# A minibinder against a deazaflavin-dependent nitroreductase

An arginine reaches from a strand of the target toward a cluster of aspartates on the binder. The target is a deazaflavin-dependent nitroreductase family protein from Actinomycetes, and the binder is an 86-residue helical miniprotein. All structures and binding outcomes here are computed, not measured at the bench.

Target sequence: MTTKTFRSRLARALGAGKRAMYRGGRPNVVMRLWNRLDARLYSAGLVIASRAVVLQVPGRISGREITIPLAVADLDDEEYVVSMLGPKANWVRNVEAADGRVVLRRRGRSTAVQLEEVPPAERAPILRRYVAVAPAARPHLGLGPTAPLAEFERIAAEHPVFRIRKRLSP

Starting binder: SESLEKLQERALEVAEKYPEVLAAIAMVAVSQGIKIEELDPNDDDDVESVRQYLAFAGSPRAGLSDEKLKEYIDVFVKVLARLNAQ

Backbone model:
């Protein structure tokens, strides 16, 4: 394979990926890649249909804007996000460093919010609701939505839960 | 350091073998308002963000080690940086 041919394949793949990021679409290898990802997300239905948000918070070390996709669990007219990776997840540490002040992006809208940590004793019903609306979390928690509440109580300390509150000021 | 030809071959191998990994890396860059080559493979925040997009896609690649995810991010960051420098 010539260097020109190799560079052309790579540039086409990278260019198509870049166009997909900016919604400039022409059919090629990377466009088919994006269609495969879209089909997986739509087939699973869970990430998009389960109220996916993008959490935005400054990195506590770098100061750069860090983004994390999260599912929102709704229970009794309250909304919550959960750390599937536990209390040592970097985004949890970044939230703590920001005193819970973050931005949530949902359906193209950004909202300044306050994340308030829920005490472990109150987490179990929220965690059960979370695995119901976000089935991708079930392998991480090791529990399904029909598991007894006591099972969620047993793991509650390992999975931080944050209540979402709108902020009146930055 | 790795030759550009070898780096290009590794990047294509990853992109063709694990298209969802390339897609997750691109999604992180888009969501942060930066180019892929501006990601930092040594920043644990960027590695975790890529892992989280893979988990949301239901990909078994969400289970890759941090070292492997860093390697995949690094190959695209470096190849794009070198190509854009030309």
């Amino acid at each position: 394979m010539t260097t020109k041919t190799f560079r052309s394949r790579l540039a086409r793949a990278l260019g198509a990926g870049k166009r997909a990021m900016y919604r400039g679409g022409r059919p090629n290898v990377v466009m088919r890649l994006w269609n495969r990802l879209d089909a997986r997300l739509y087939s699973a239905g869970l990430v998009i249909a389960s109220r996916a948000v993008v959490l935005q918070v400054p990195g506590r070390i770098s100061g750069r804007e860090i983004t994390i996709p999260l599912a929102v669990a709704d229970l009794d007219d309250e909304e919550y996000v959960v750390s599937m990776l536990g209390p040592k997840a970097n985004w949890v540490r970044n939230v703590e460093a920001a005193d819970g002040r973050v931005v949530l992006r949902r359906r193209g809208r950004s909202t300044a919010v306050q994340l308030e940590e829920v005490p472990p004793a109150e987490r179990a019903p929220i965690l059960r609701r979370y695995v119901a609306v976000a089935p991708a979390a079930r392998p991480h928690l090791g529990l399904g939505p029909t598991a007894p509440l006591a099972e969620f109580e047993r793991i509650a300390a390992e999975h931080p839960v944050f209540r979402i509150r709108k902020r009146l000021s930055p | 350091s790795e030759s550009l030809e070898k780096l290009q071959e590794r990047a294509l191998e990853v992109a063709e073998k694990y298209p969802e990994v390339l897609a997750a890396i691109a999604m992180v860059a888009v969501s942060q308002g930066i180019k892929i080559e501006e990601l930092d493979p040594n920043d644990d925040d960027d590695v975790e963000s890529v892992r989280q997009y893979l988990a949301f896609a239901g990909s078994p690649r969400a289970g890759l080690s941090d070292e492997k995810l860093k390697e995949y991010i690094d190959v695209f960051v470096k190849v794009l940086a070198r190509l854009n420098a030309q």

That arginine is target Arg64, paired with binder Asp43 and Asp46. The binder's third helix follows the target strand from Ile66 to Ala71 and also meets Asn90 and Trp91, while its first helix lies against target Phe6, Arg9 and Leu10. Each candidate is built on the working design, the best so far, and compared with it.

## The binder's loop and the far end of helix 3

The first candidate carries Lys35→Met, in a binder loop where the lysine has no lasting contact with the target. Relative to the working design, the substitution makes the predicted interaction much weaker. Methionine finds no partner either, and binder Gln32 moves its hydrogen bond from the target's Thr67 backbone to Arg64. These contacts do not explain so large a loss.

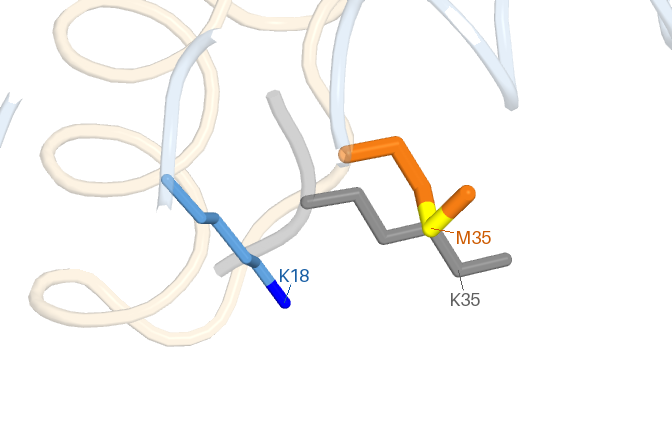
Lys35→Met with target Lys18, showing the old side chain in gray, the new one in orange and the target in blue. Dashes in these pictures mark polar contacts in a single prediction; the description keeps to bonds found in a majority of the models.

Phe56→Tyr adds a hydroxyl to a helix 3 ring that rests on target Ala52, Pro69, Leu70 and Ala71. The modelled interface is plausibly less stable. Tyrosine trades target Ala52 for Val30 and keeps the other contacts, which suggests that the longer side chain cannot sit quite where phenylalanine does.

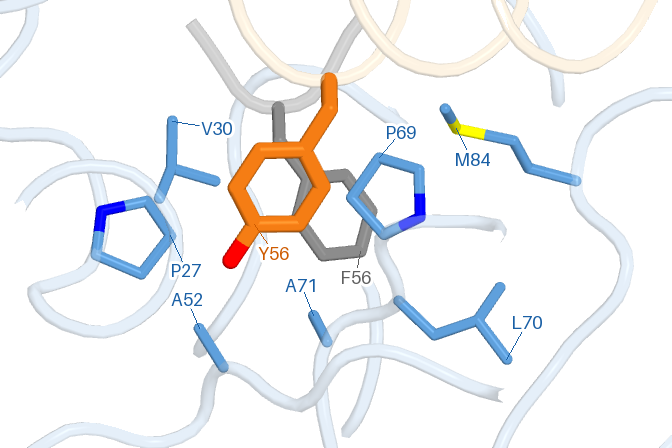
Phe56→Tyr among target Val30, Ala52, Pro69, Leu70 and Ala71.

## The polar patch around target Arg64 and Asn90

Asp43→Gln and Asp45→Ala come together. Binder Asp43, in the loop, forms a salt bridge with target Arg64; Asp45, early in helix 3, lies against target Ile66 and hydrogen-bonds to Asn94. We'd expect binding to be much weaker than the working design's. No reliable bound arrangement emerges. Lost charge and hydrogen bonding are likely causes, though the substitutions cannot be separated.

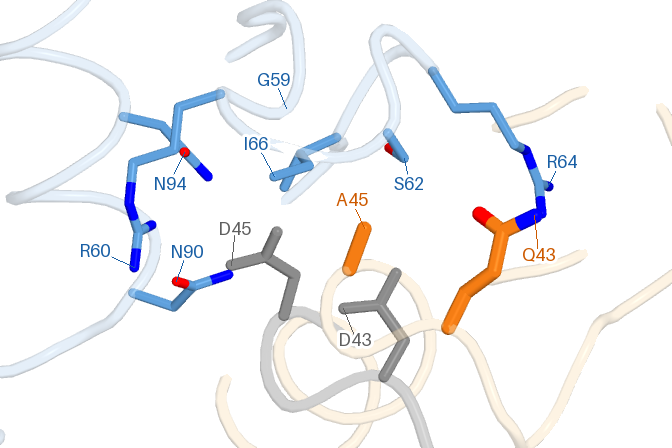
Asp43→Gln and Asp45→Ala with target Arg64, Ile66, Asn90 and Asn94.

The next candidate pairs Lys35→Asn, at the loop position without a partner, with Asp45→Tyr, facing target Ile66 and Asn94. The result is predicted to be a far looser binder, with no dependable placement on the target. A bulky ring may fit poorly in the aspartate's place, but the loss of Lys35 could also contribute.

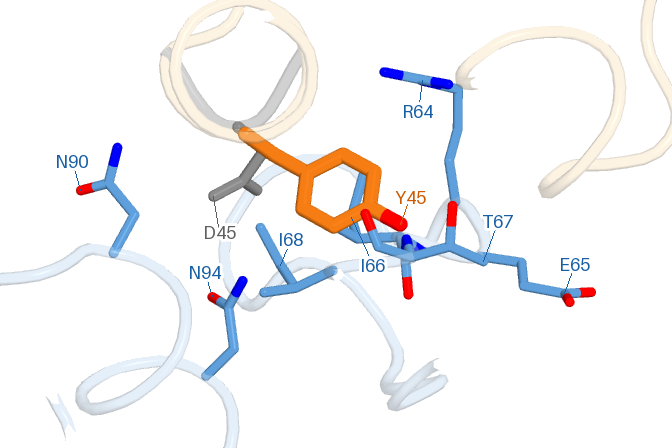
Asp45→Tyr, laid onto the earlier design's pose, with target Arg64, Ile66, Asn90 and Asn94.

Leu22→Phe enlarges a helix 2 residue with no persistent target contact. Alongside it, Glu48→His replaces a helix 3 glutamate that touches target Ala89 and Asn90 and hydrogen-bonds to the backbone of Asn90 and Trp91. Together they make the computed interaction much weaker, and the binder's position becomes uncertain. A carboxylate suits the exposed backbone NH groups at the start of a target helix, so histidine may be a poor substitute, although either change could be responsible.

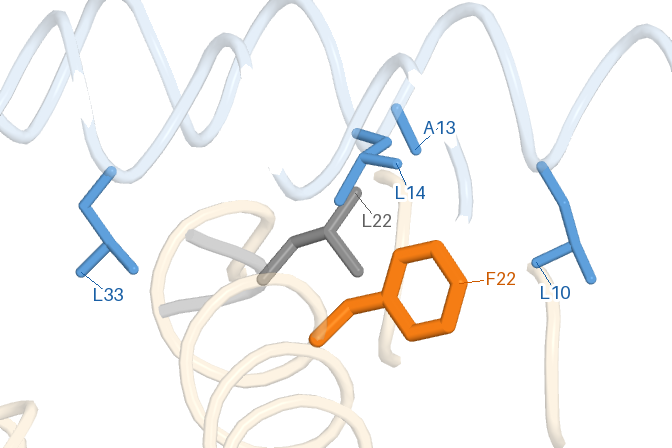
Leu22→Phe near target Leu10, Ala13, Leu14 and Leu33.

Asp45→Gln alone changes the binder residue that meets target Ile66 and Asn94. The predicted interface is much less stable, and no convincing complex forms. This isolates position 45: a longer, neutral side chain apparently cannot stand in for the short carboxylate, even though it can form hydrogen bonds.

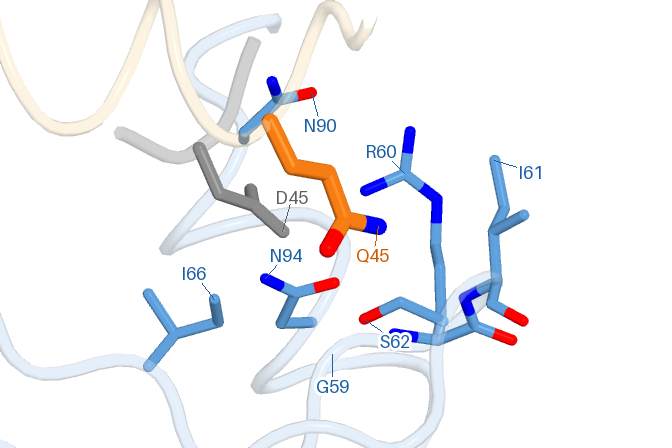
Asp45→Gln with target Ser62, Ile66, Asn90 and Asn94.

Glu9→Asp shortens a helix 1 residue with no regular target partner, while Asp43→Lys reverses the charge paired with target Arg64. For this variant, we'd expect far weaker binding. Its bound geometry is unresolved. Repulsion between lysine and arginine is a reasonable explanation, though position 43 is not tested alone.

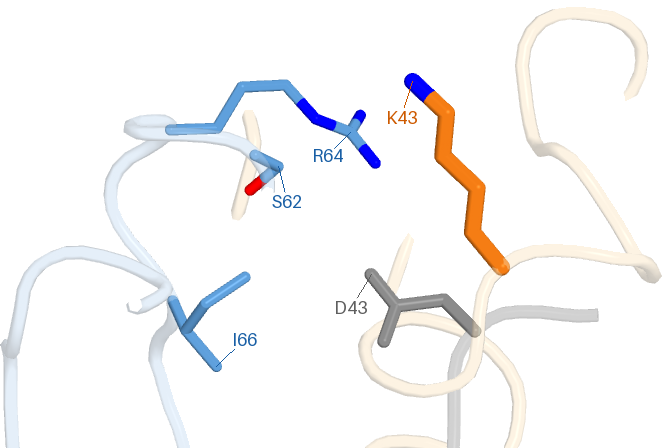
Asp43→Lys beside target Ser62, Arg64 and Ile66.

## Helix 3 along the target strand

Glu48→Gln neutralizes the binder's link to the backbone of target Asn90 and Trp91, and Phe56→Ala removes the ring lying over target Pro69 through Ala71. The resulting binder is predicted to hold the target much more loosely. Gln48 still touches target Asn90 but loses the backbone bonds, and Ala56 only grazes its surroundings. Binder Asp45 gains hydrogen bonds to target Ser62 and Asn90, seemingly too little to offset losses at both ends of the helix.

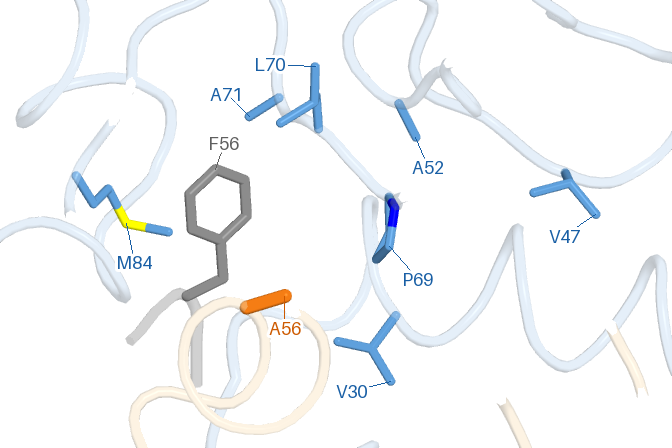
Phe56→Ala among target Val30, Pro69, Leu70, Ala71 and Met84.

Glu48→Gln returns with Tyr53→Phe, which takes the hydroxyl off a helix 3 ring resting on target Pro69. Relative to the working design, the pair makes the modelled interaction much weaker. Phe53 keeps the proline contact, while Gln48 again lacks the bonds to the target backbone. The repeat casts suspicion on the glutamine without isolating it.

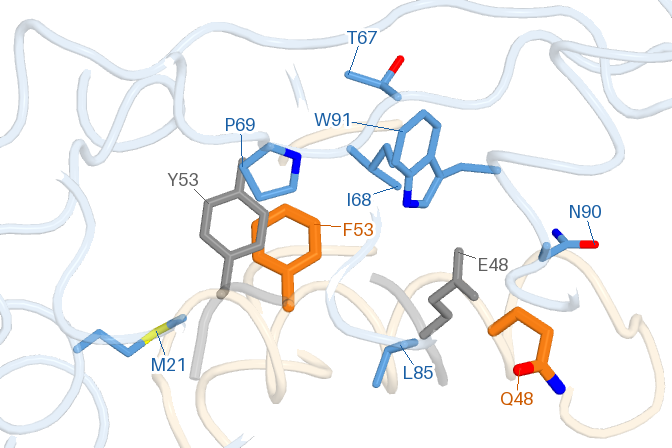
Glu48→Gln and Tyr53→Phe with target Pro69, Asn90 and Trp91.

Asp43→Asn and Asp46→Phe replace the loop and helix 3 acids that pair with target Arg64. The computed interface is far less stable. Asn43 merely brushes the arginine, Phe46 finds no lasting partner, and binder Ser31 and Gln32 lose contacts with target Thr67. Leaving Arg64 without a countercharge probably accounts for much of this.

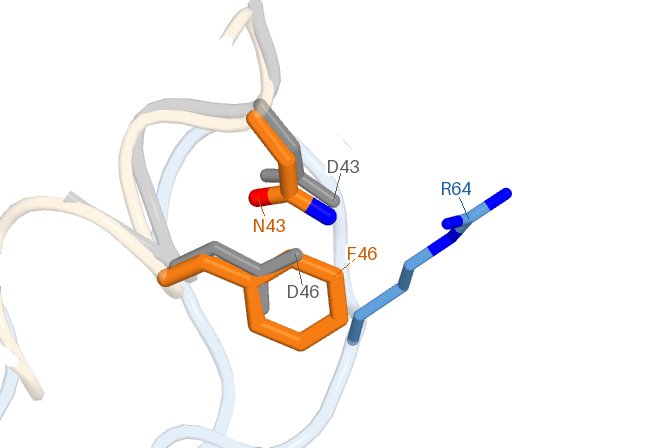
Asp43→Asn and Asp46→Phe at target Arg64, with the old binder laid onto the new pose.

## Helix 2 and the surface around target Pro69

Glu20→Leu puts a hydrophobic side chain on helix 2, where the glutamate makes no sustained target contact. We'd expect binding to be weaker than the working design's. Leucine does settle against target Ala20 and Met21, but binder Phe56 loses target Leu70. Added packing in one place may come at the expense of fit in another.

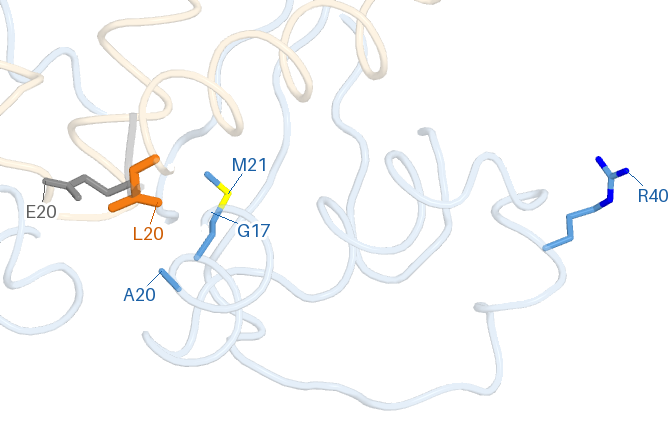
Glu20→Leu with target Gly17, Ala20, Met21 and Arg40.

Phe56→His places a smaller, polar ring where phenylalanine meets target Ala52, Pro69, Leu70 and Ala71. The result is a tighter predicted binder, and it becomes the working design. His56 hydrogen-bonds to the backbone of target Pro69 and lies against Pro69, Leu70 and Met84, while binder Ala57 gains target Val30. Histidine seems to combine ring packing with a donor at the right distance from the backbone carbonyl, which tyrosine does not achieve.

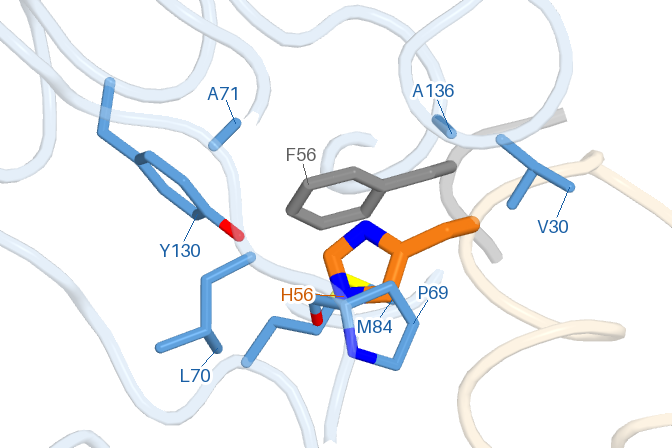
Phe56→His among target Val30, Pro69, Leu70 and Met84.

Val30→Glu changes a binder helix 2 residue touching target Leu37, and Gln52→Met changes a helix 3 residue lying on target Ile68, Pro69 and Leu85. Together they make the predicted interaction stronger, and both join His56 in the working design. Met52 keeps those neighbours and adds target Met84, whereas Glu30 only skims target Trp34. A flexible, nonpolar methionine plausibly suits this greasy patch, but the gain belongs to the pair.

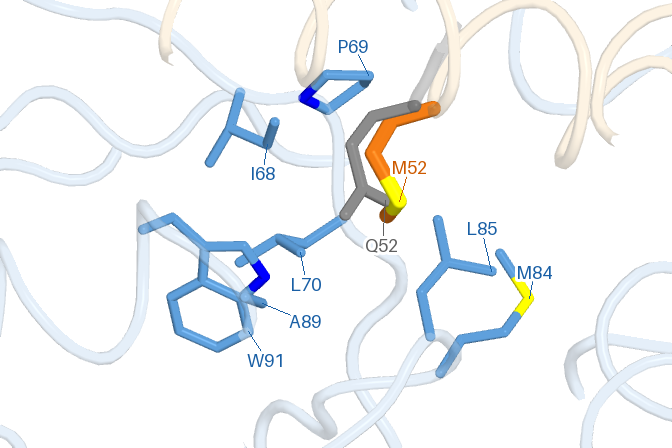
Gln52→Met with target Ile68, Pro69, Met84 and Leu85.

Tyr53→His shrinks the binder ring that now contacts target Val30 and Pro69. The modelled interface is much less stable. Histidine keeps the proline but no longer reaches the valine. Reduced hydrophobic coverage may contribute, though this small change hardly explains the size of the drop.

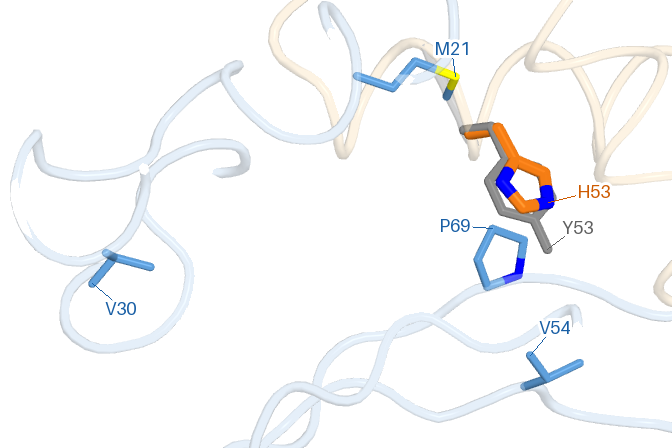
Tyr53→His near target Met21, Val30, Val54 and Pro69.

## Helix 3 and the neighbouring helices

Asp44→His alters the start of binder helix 3, where the residue's backbone hydrogen-bonds to target Asn90. For this variant, we'd expect much weaker binding. His44 has only a glancing contact with Asn90, and binder Glu48 loses its bond to target Trp91. Aspartate often caps the start of a helix, so it may help position this whole polar stretch.

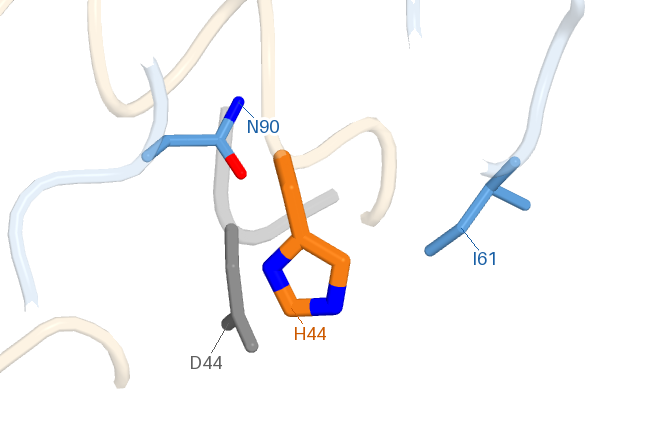
Asp44→His beside target Ile61 and Asn90.

Tyr53→His, at the ring over target Val30 and Pro69, is now combined with Val77→Ala, at a helix 4 position without a steady partner on the target. The resulting binder is predicted to be about as tight as the working design, which stays unchanged. His53 again touches only Pro69, while binder His56 gains target Ala71 and Gln32 returns to the target's Thr67 backbone. Ala77 appears to offset the cost of His53 indirectly, perhaps by letting the binder's helices settle differently.

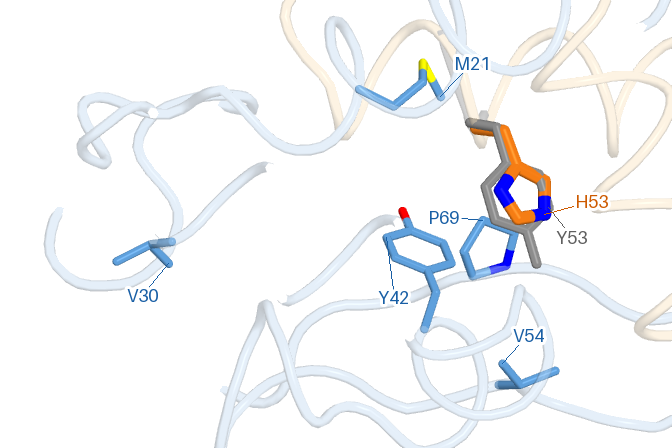
Tyr53→His with target Met21, Val30, Tyr42, Val54 and Pro69.

Ala24→Glu changes a helix 2 residue that grazes target Met21, and Leu83→Met changes a helix 4 residue against target Thr3 and Phe6. The pair makes the computed interaction weaker. Glu24 gains nothing and Met83 adds target Arg7, but binder His56 loses its hydrogen bond and its contact with target Leu70, and binder Met27 leaves target Trp34. These more distant losses may outweigh the gain.

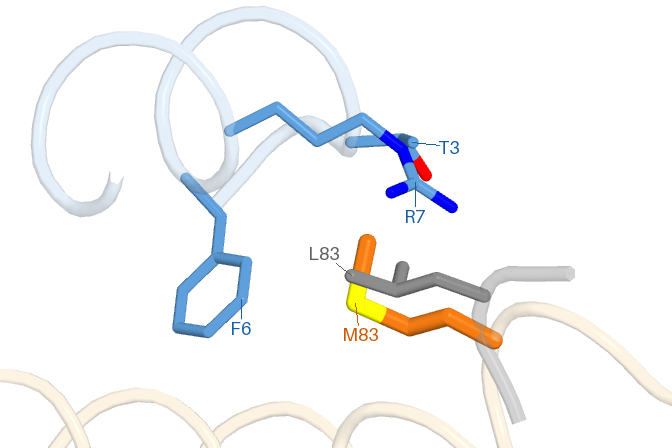
Leu83→Met against target Thr3, Phe6 and Arg7.

Glu48→Leu replaces the carboxylate bonded to the backbone of target Asn90 and Trp91 with a hydrocarbon. The predicted interface is far less stable. The binder shifts, and Leu48 lies instead against target Met84, Leu85 and His140. Leucine cannot accept hydrogen bonds, and the result agrees with the glutamine and histidine candidates in suggesting that this site prefers a carboxylate.

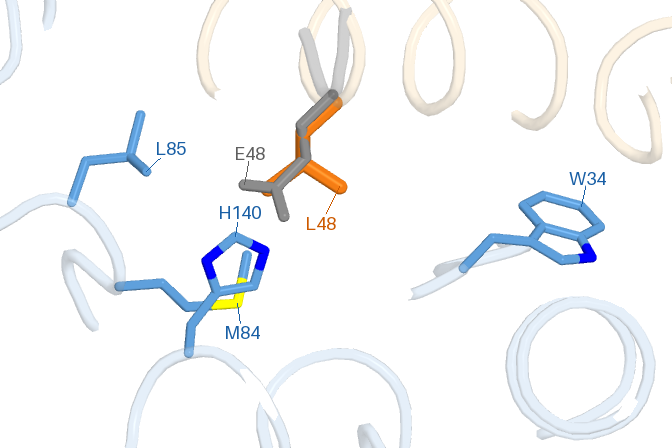
Glu48→Leu with target Trp34, Met84, Leu85 and His140, with the old binder laid onto the new pose.

## The whole interface

The best design overall carries Val30→Glu, Gln52→Met and Phe56→His. It is predicted to bind better than the starting design, with a confidently modelled interface.

Final binder: SESLEKLQERALEVAEKYPEVLAAIAMVAESQGIKIEELDPNDDDDVESVRMYLAHAGSPRAGLSDEKLKEYIDVFVKVLARLNAQ

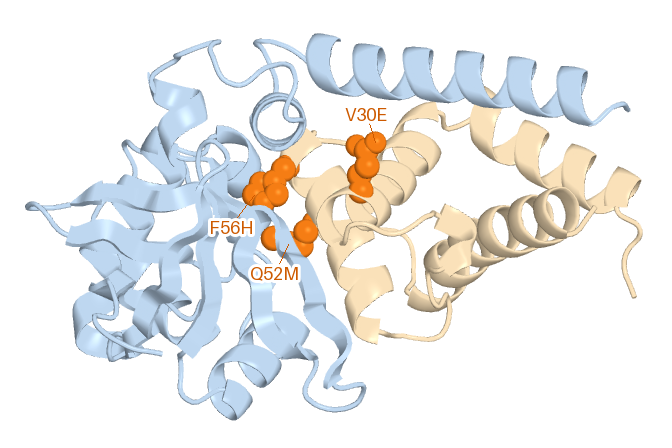
The final complex, with the target in pale blue, the binder in pale orange and the side chains that differ from the start as orange spheres.

The predictions favor a binder that is acidic around the start of helix 3. Asp43 and Asp46 pair with target Arg64, Asp44 sits by target Asn90, Asp45 reaches target Asn94, and Glu48 bonds to the target backbone at Asn90 and Trp91. The evidence is most direct for positions 44, 45 and 48, each changed alone.

Farther along that helix, they favor a compact ring at 56 that can hydrogen-bond to the backbone of target Pro69, and a nonpolar methionine at 52, tested only alongside binder Glu30. Tyrosine is preferred at 53, although histidine is tolerated with Ala77. Binder Leu12, Phe76, Val79 and Leu83 add hydrophobic packing against the target's N-terminal helix, a region little explored here.

The changes to avoid are removing or reversing charge in the acidic cluster, lengthening the ring at 56 to tyrosine, and assuming that a residue without target contacts, such as binder Lys35, is free to change. Extra hydrophobic contact elsewhere brings no predicted benefit in the candidates where position 56 also loses part of its hold on the target strand.